The target is a ubiquitin-like domain-containing protein from the Pentapetalae, a large group of flowering plants, and the sequence may be one domain of it. The starting binder, a nanobody, lies along an exposed strand of the fold and also touches a nearby helix. Structures and binding effects here are all model predictions, and experiments might show something different.

Target sequence: MSQSSRPNSPDDQTAMYIRVKRNKITYFVTCVPSETILQIKEKLQELIDQPVNDQRLILMPNREVLDDSKSLADQKVENDAVVALTLRKDDNEFEDVNITRPTDYSPSPDGGSNW

Starting nanobody: QVQLVESGGGLVQAGGSLRLSCAASGFTFGILEMHWYRQAPGKEREWVAAIYVEADSTHYADSVKGRFTISRDNAKNTVYLQMNSLKPEDTAVYYCNVEARAAPGIEASYWGQGTQVTVSA

The predicted pose of the binder on its target:
Amino acid sequence: MSQSSRPNSPDDQTAMYIRVKRNKITYFVTCVPSETILQIKEKLQELIDQPVNDQRLILMPNREVLDDSKSLADQKVENDAVVALTLRKDDNEFEDVNITRPTDYSPSPDGGSNW
Amino acid sequence: QVQLVESGGGLVQAGGSLRLSCAASGFTFGILEMHWYRQAPGKEREWVAAIYVEADSTHYADSVKGRFTISRDNAKNTVYLQMNSLKPEDTAVYYCNVEARAAPGIEASYWGQGTQVTVSA
Repeated sequence: MSQSSRPNSPDDQTAMYIRVKRNKITYFVTCVPSETILQIKEKLQELIDQPVNDQRLILMPNREVLDDSKSLADQKVENDAVVALTLRKDDNEFEDVNITRPTDYSPSPDGGSNW
Repeated sequence: QVQLVESGGGLVQAGGSLRLSCAASGFTFGILEMHWYRQAPGKEREWVAAIYVEADSTHYADSVKGRFTISRDNAKNTVYLQMNSLKPEDTAVYYCNVEARAAPGIEASYWGQGTQVTVSA
């Protein structure tokens, strides 16, 4: 059952979560640092009925597009990270990031970011 | 498709009352928590009240205790905020927030568009 009493190991498989945000919805996706972005997209596919290839995940605030083949740890995605989700449109382009907030939607300096 | 629609906001004189509604639809799995938040211009969003569904309990921010009552209608998936003894300080956009299971291993937080409440002296 319980296996480890060392929660602070650098390679710890301690459960974490990321905040996957699109529009006015935040999904709290439970994961571990060793999971790949592809695995995260597979969880999201089941939820939002969008194929993995139609999903793009972007680490915020730096707007780094996350690589499917790399783990969360490899790409410095930490617990409670904000990850924007954009979907592929009809013209084979992805939509723009749209994390709907009253004041923090744009790169304006006025924003809090707790959605 | 999940939707939250707030209504019931408006202009009211100090000492008056308003009742906000948030109609929640499209939830396939269980709703866990229902909240009201508010945000006044230039201020951070602040929590106002909550219903915890499994505990069947309600909770309030100190600034609204005794004046506001959160409730829900089991049959309609609607949450209400009855606001009495309103003060100019209660002026804000009020947002409905629902936390629910979206899928196995995934919880989600959903926000409405907001409804304006303005309390005049």

Numbering runs sequentially along each chain and follows no antibody scheme. At the start, the binder's Glu107 and Ser109 in CDR3 and framework Trp111 form backbone hydrogen bonds with the target's Phe28, Thr26 and Lys24, respectively. Between them, the binder's Ile106 and Ala108 rest on target Tyr27, and its Tyr110 on target Ile25. Each trial mutates the working design, the best one so far.

Trial 1 places A102S and Y110S in the working design, and predicted binding shifts unfavorably. In CDR3, Ala102 only grazes the target's Tyr27 and Leu47, while Tyr110 covers its Ile25. Small polar serines may suit these nonpolar surfaces poorly, but the variant has no reliable pose to confirm it.

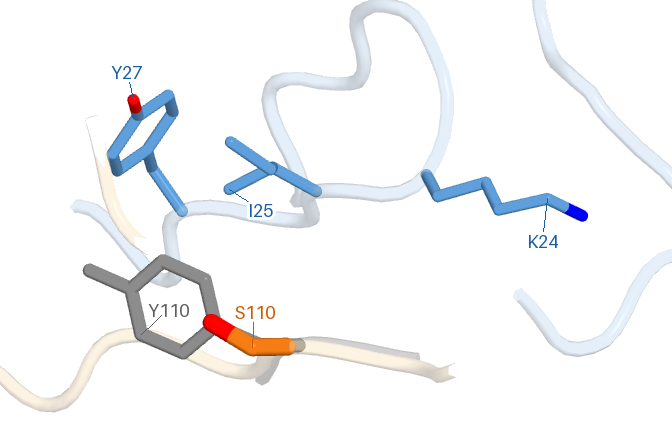
Y110S on the earlier pose near target Lys24, Ile25 and Tyr27, with the old side chain gray, the new one orange and target residues blue. Throughout, dashed lines are the polar contacts of just the one model drawn; only those that persist from model to model count as bonds in the text.

In trial 2, I106Y, A108V and Y110E would seem to leave predicted affinity lower. The original CDR3 side chains lie against the target's Tyr27, Leu47 and Ile25. Added bulk or a charge beside Ile25 could disturb that fit, though the model cannot place this variant with confidence.

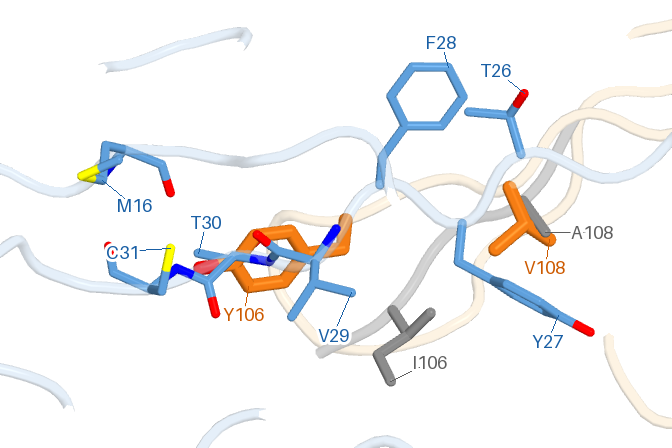
I106Y and A108V on the earlier pose, along target Thr26 to Cys31.

In trial 3, modelling places E99K far above the working design, and the mutation is carried forward. Neither glutamate nor lysine at this CDR3 position touches the target steadily, so contacts do not explain the gain. The target is acidic overall, which may favor the reversed charge.

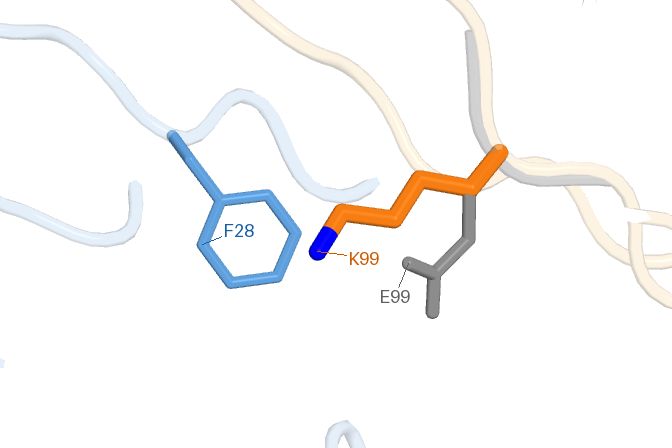
E99K near target Phe28, with the old binder laid onto the new pose.

Trial 4 tests A103I and S109D, with a large loss of affinity predicted. Ile103 rests on the target's Glu46 and Leu47, where alanine only brushed Leu47. Asp109 keeps the backbone bond to target Thr26 and meets Trp115. The pose shifts, so these added CDR3 contacts may come at a cost to the overall fit.

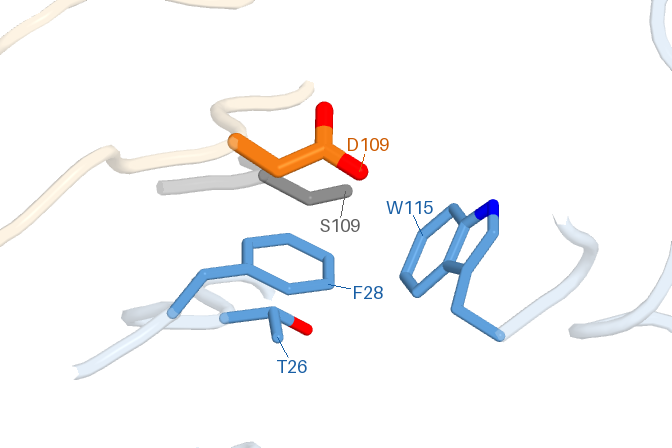
S109D with target Thr26, Phe28 and Trp115.

Trial 5 introduces H59N, G105L and S109H, which shift predicted binding very unfavorably. Asn59 in CDR2 loses histidine's faint contact with target Pro109, while His109 keeps the Thr26 bond and leans on target Phe28. Leu105 loses the hydrogen bonds that the glycine backbone makes to target Thr30, and the pose moves. Glycine may allow a backbone shape that larger residues resist.

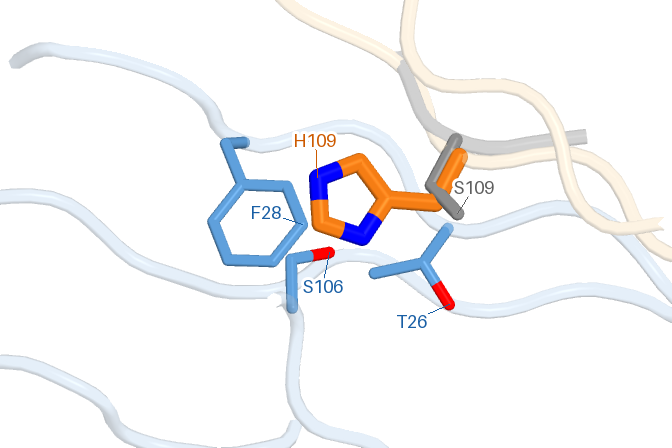
S109H with target Thr26, Phe28 and Ser106.

In trial 6, G105I and S109V appear to lower modelled affinity. Ile105 still bonds to target Thr30 but loses the backbone-to-backbone pairing. Val109 holds target Thr26 and adds contact with Phe28. Nearby, the binder's Ala102 moves from Leu47 to Tyr27 and its Ile106 leaves Val29, suggesting that the loop sits differently without its glycine.

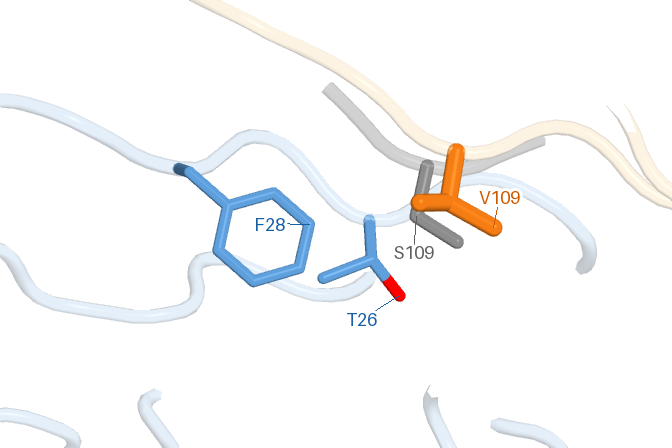
S109V with target Thr26 and Phe28.

In trial 7, Y52R, G105R and I106P are computed to fall far below the working design. They replace a CDR2 ring resting on target Pro109, the glycine bonded to Thr30, and the isoleucine covering Tyr27, Val29 and Leu47. Proline also restricts the backbone. No dependable pose emerges, and the causes cannot be separated.

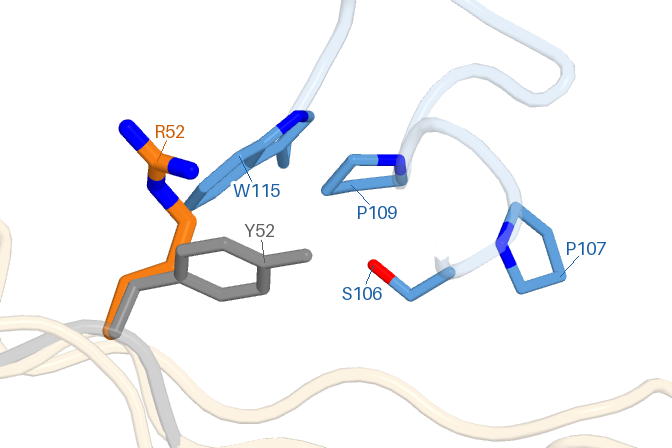
Y52R on the earlier pose near target Ser106, Pro107, Pro109 and Trp115.

Trial 8 combines E107Q and A108L, and the prediction is a large loss of affinity. Gln107 keeps the backbone bond to target Phe28, and Leu108 lies on Tyr27 as alanine does. Leucine may be too bulky so close to the paired strand, but the unchanged contacts offer no explanation.

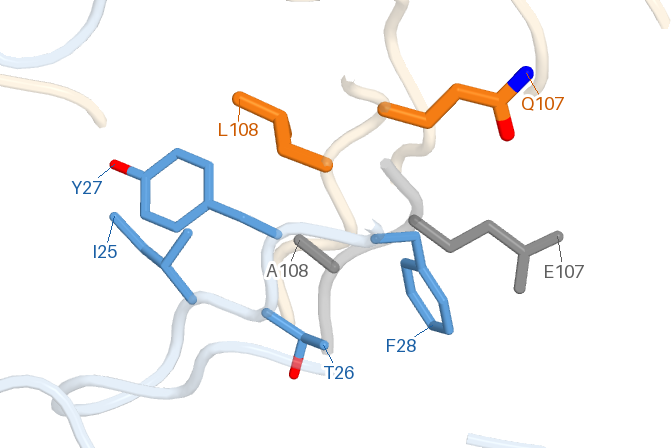
E107Q and A108L along target Ile25 to Phe28.

Trial 9 puts E33Q and Y110A into the working design, shifting predicted binding favorably, and both are kept. Gln33 in CDR1 reaches target Trp115, where glutamate had no steady partner. Ala110 gives up tyrosine's packing on target Ile25 and only skims it and Lys24. The pose adjusts, and the large ring is evidently dispensable here.

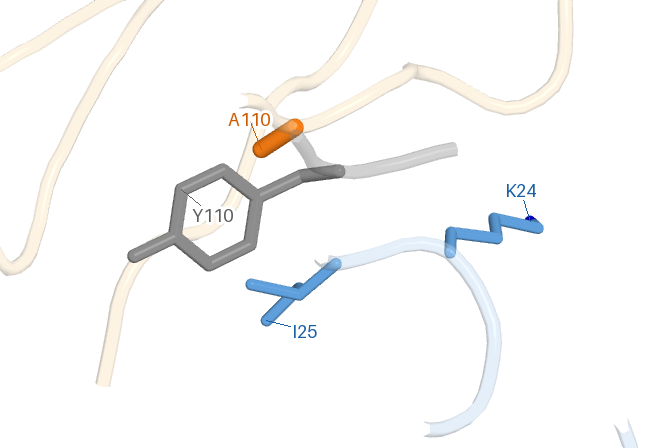
Y110A with target Lys24 and Ile25.

In trial 10, Q33E, S57T and E107A would seem to leave predicted affinity higher, and all are carried forward. The restored Glu33 hydrogen-bonds to target Ser113 in place of glutamine's Trp115 contact. Position 57 in CDR2 remains without a steady partner. Ala107 keeps its backbone bond and now nestles against target Phe28 and Trp115, rings that plausibly prefer a methyl group to a carboxylate. As the pose shifts, the binder's His59 meets target Pro109, Lys99 meets Phe28, and Arg101 bonds to the Asn114 backbone.

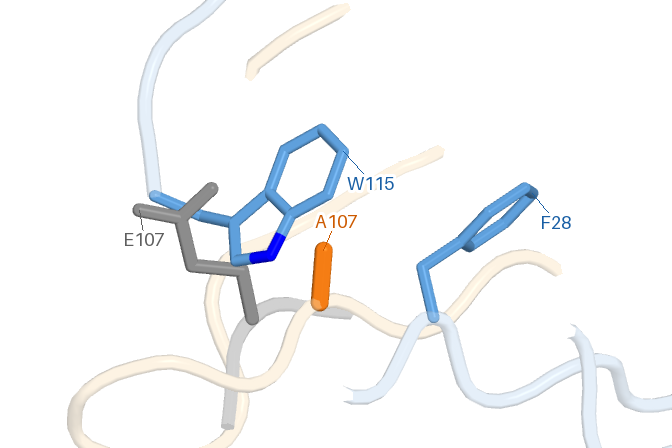
E107A with target Phe28 and Trp115.

In trial 11, modelling puts A108D and S109R far below the working design. Asp108 loses alanine's contact with target Tyr27. Arg109 loses the backbone bond to Thr26 and, in a different pose, forms a salt bridge with target Asp80 and touches Pro107. The new ion pair apparently cannot make up for the disrupted strand pairing.

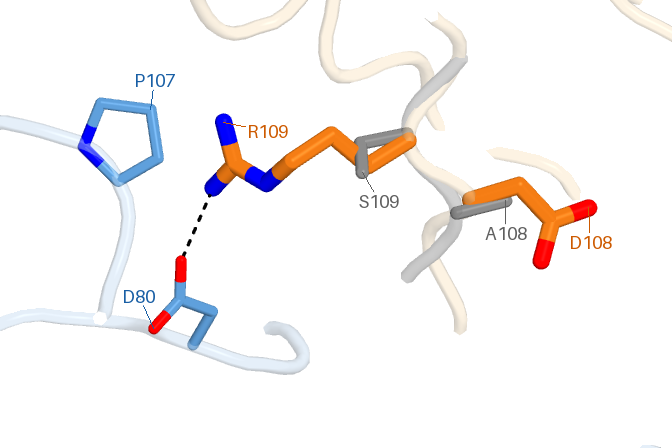
S109R and A108D with target Asp80 and Pro107, the old binder laid onto the new pose.

Trial 12 tests F29G and Y52F. A gain of affinity is predicted, and both join the working design. Position 29 in CDR1 has no steady contact before or after. Phe52 gives up tyrosine's hydrogen bond to the target's Pro107 backbone and lies across Pro109, Asp110 and Gly111; losing the hydroxyl may let the ring settle on this tail. The binder's Trp47 backbone also gains a bond to target Ser106, and Ile106 reaches target Lys43.

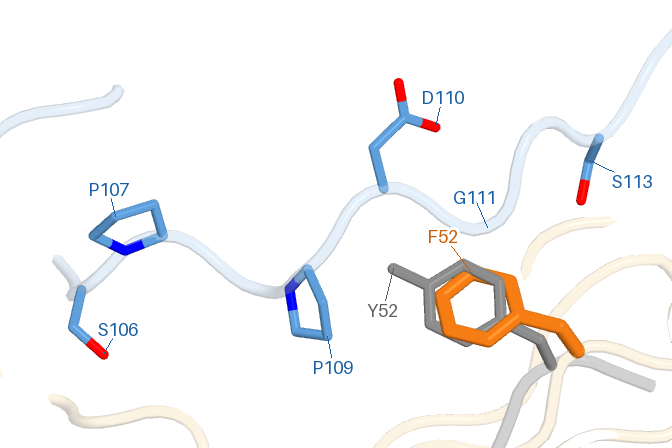
Y52F with target Ser106, Pro107, Pro109, Asp110, Gly111 and Ser113.

Trial 13 introduces K99L alone, and predicted binding shifts very unfavorably. Lysine by now touches the target's Phe28 and Trp115, whereas leucine reaches only Phe28. The pose moves, and the binder's framework Tyr37, Arg45 and Trp47 lose contacts with target Tyr105 and Ser106. Since lysine outperforms both glutamate and leucine, its positive charge probably matters, perhaps along with its reach toward the tryptophan ring.

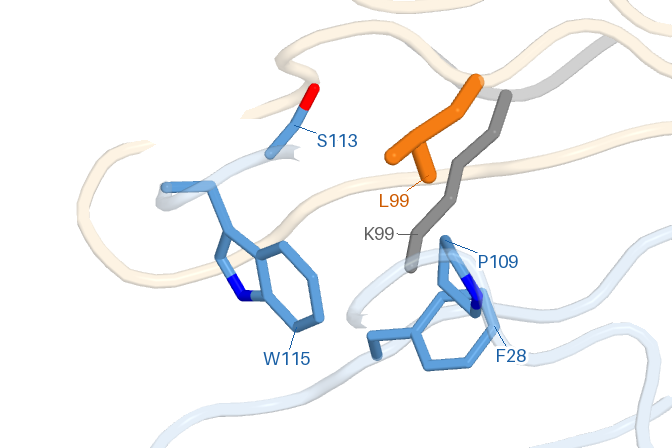
K99L with target Phe28, Pro109, Ser113 and Trp115.

In trial 14, E33S, I106V and S109Q appear to leave computed affinity much lower. Ser33 loses glutamate's hold on target Ser113, and Val106 keeps Tyr27, Val29 and Leu47 but no longer reaches Lys43. Gln109 retains the Thr26 bond, touches Phe28 and bonds to target Asp104. The framework's Arg45 and Trp47 also lose their bonds to target Ser106, so the losses seem to outweigh the additions.

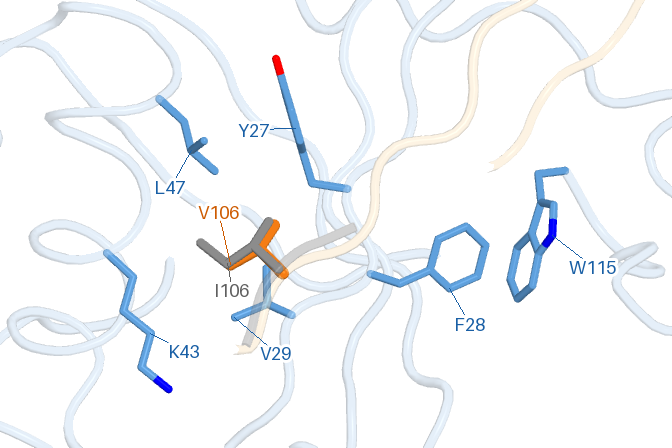
I106V with target Tyr27, Phe28, Val29, Lys43, Leu47 and Trp115.

In trial 15, R101A, A102S and A110R are predicted to rank far below the working design. Alanine cannot reproduce Arg101's side-chain bond to the target's Asn114 backbone or its long contact with Trp115. Ser102 brings a hydroxyl to a spot facing target Leu47, and Arg110 a positive charge near Lys24. Any of these could hurt, and the pose is too uncertain to tell.

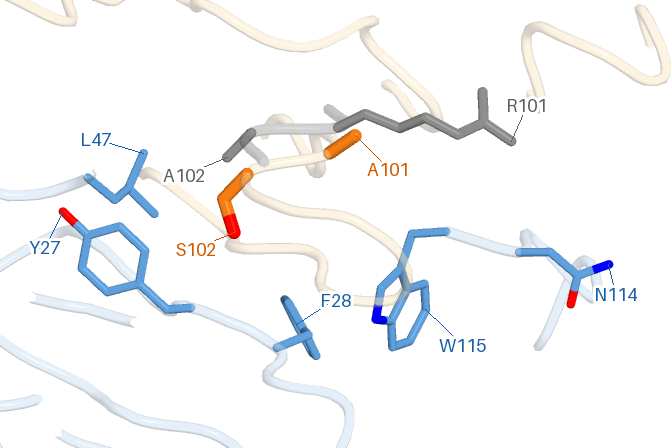
R101A and A102S on the earlier pose near target Tyr27, Phe28, Leu47, Asn114 and Trp115.

Trial 16 pairs R101G with I106V, for a large predicted loss of affinity. Gly101 loses the target's Asn114 and Trp115, and Val106 again falls short of Lys43. The pose shifts, parting the binder's Glu33 from target Ser113 and its Tyr37 from Tyr105. Arginine may help anchor the target's tail, though its effect is not isolated from the valine's.

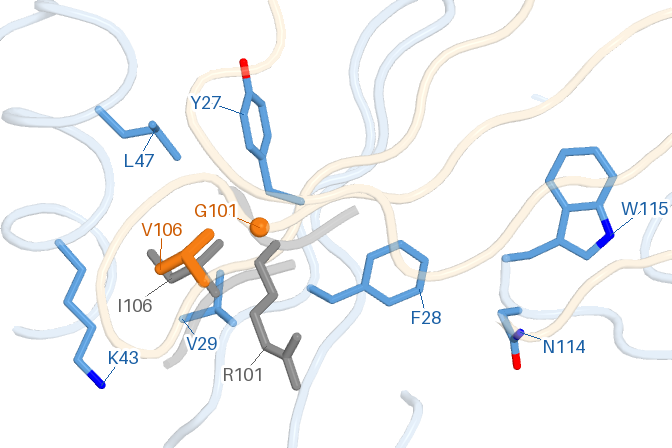
I106V and R101G with target Tyr27, Phe28, Val29, Lys43, Leu47, Asn114 and Trp115.

The best design overall comes from trial 12 and carries F29G, Y52F, S57T, E99K, E107A and Y110A. It is predicted to bind far better than the start, with a confidently modelled interface.

Final nanobody: QVQLVESGGGLVQAGGSLRLSCAASGFTGGILEMHWYRQAPGKEREWVAAIFVEADTTHYADSVKGRFTISRDNAKNTVYLQMNSLKPEDTAVYYCNVKARAAPGIAASAWGQGTQVTVSA

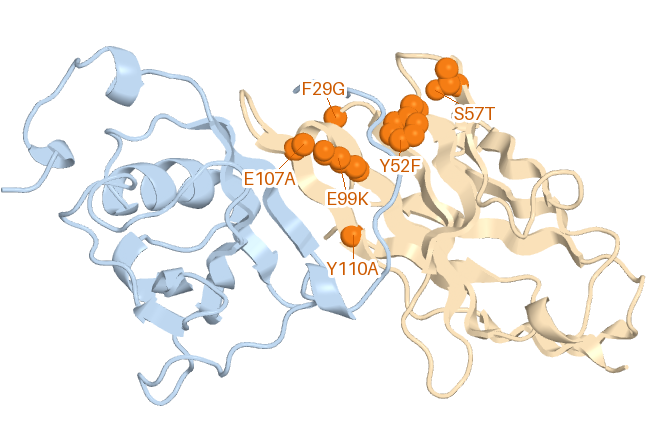
The final complex, with the target pale blue, the binder pale orange and side chains that differ from the start as orange spheres.

The predictions favor a binder that pairs with the target's strand and also holds its C-terminal tail. The binder's Gly105, Ala107, Ser109 and Trp111 make backbone bonds to target Thr30, Phe28, Thr26 and Lys24, respectively. Small residues suit most of this stretch: glycine at 105, serine at 109, and alanine at 107, 108 and 110. Ile106 supplies the larger hydrophobic side chain for target Tyr27, Val29, Lys43 and Leu47.

Toward the tail, the clearest preference is lysine at binder position 99, against target Phe28 and Trp115. The models also favor Arg101 beside target Asn114 and Trp115, Glu33 at Ser113, and Phe52 over Pro109 to Gly111. Framework Tyr37, Arg45 and Trp47 hold target Tyr105 to Pro109.

The predictions argue against glutamate or leucine at binder position 99. With less certainty, since these mutations come only in combinations, they also disfavor replacing Gly105, enlarging or charging 108 and 109, putting serine at 102, and shortening Arg101 or Ile106. Added contacts tend not to help when they cost the strand pairing or the hold on the tail.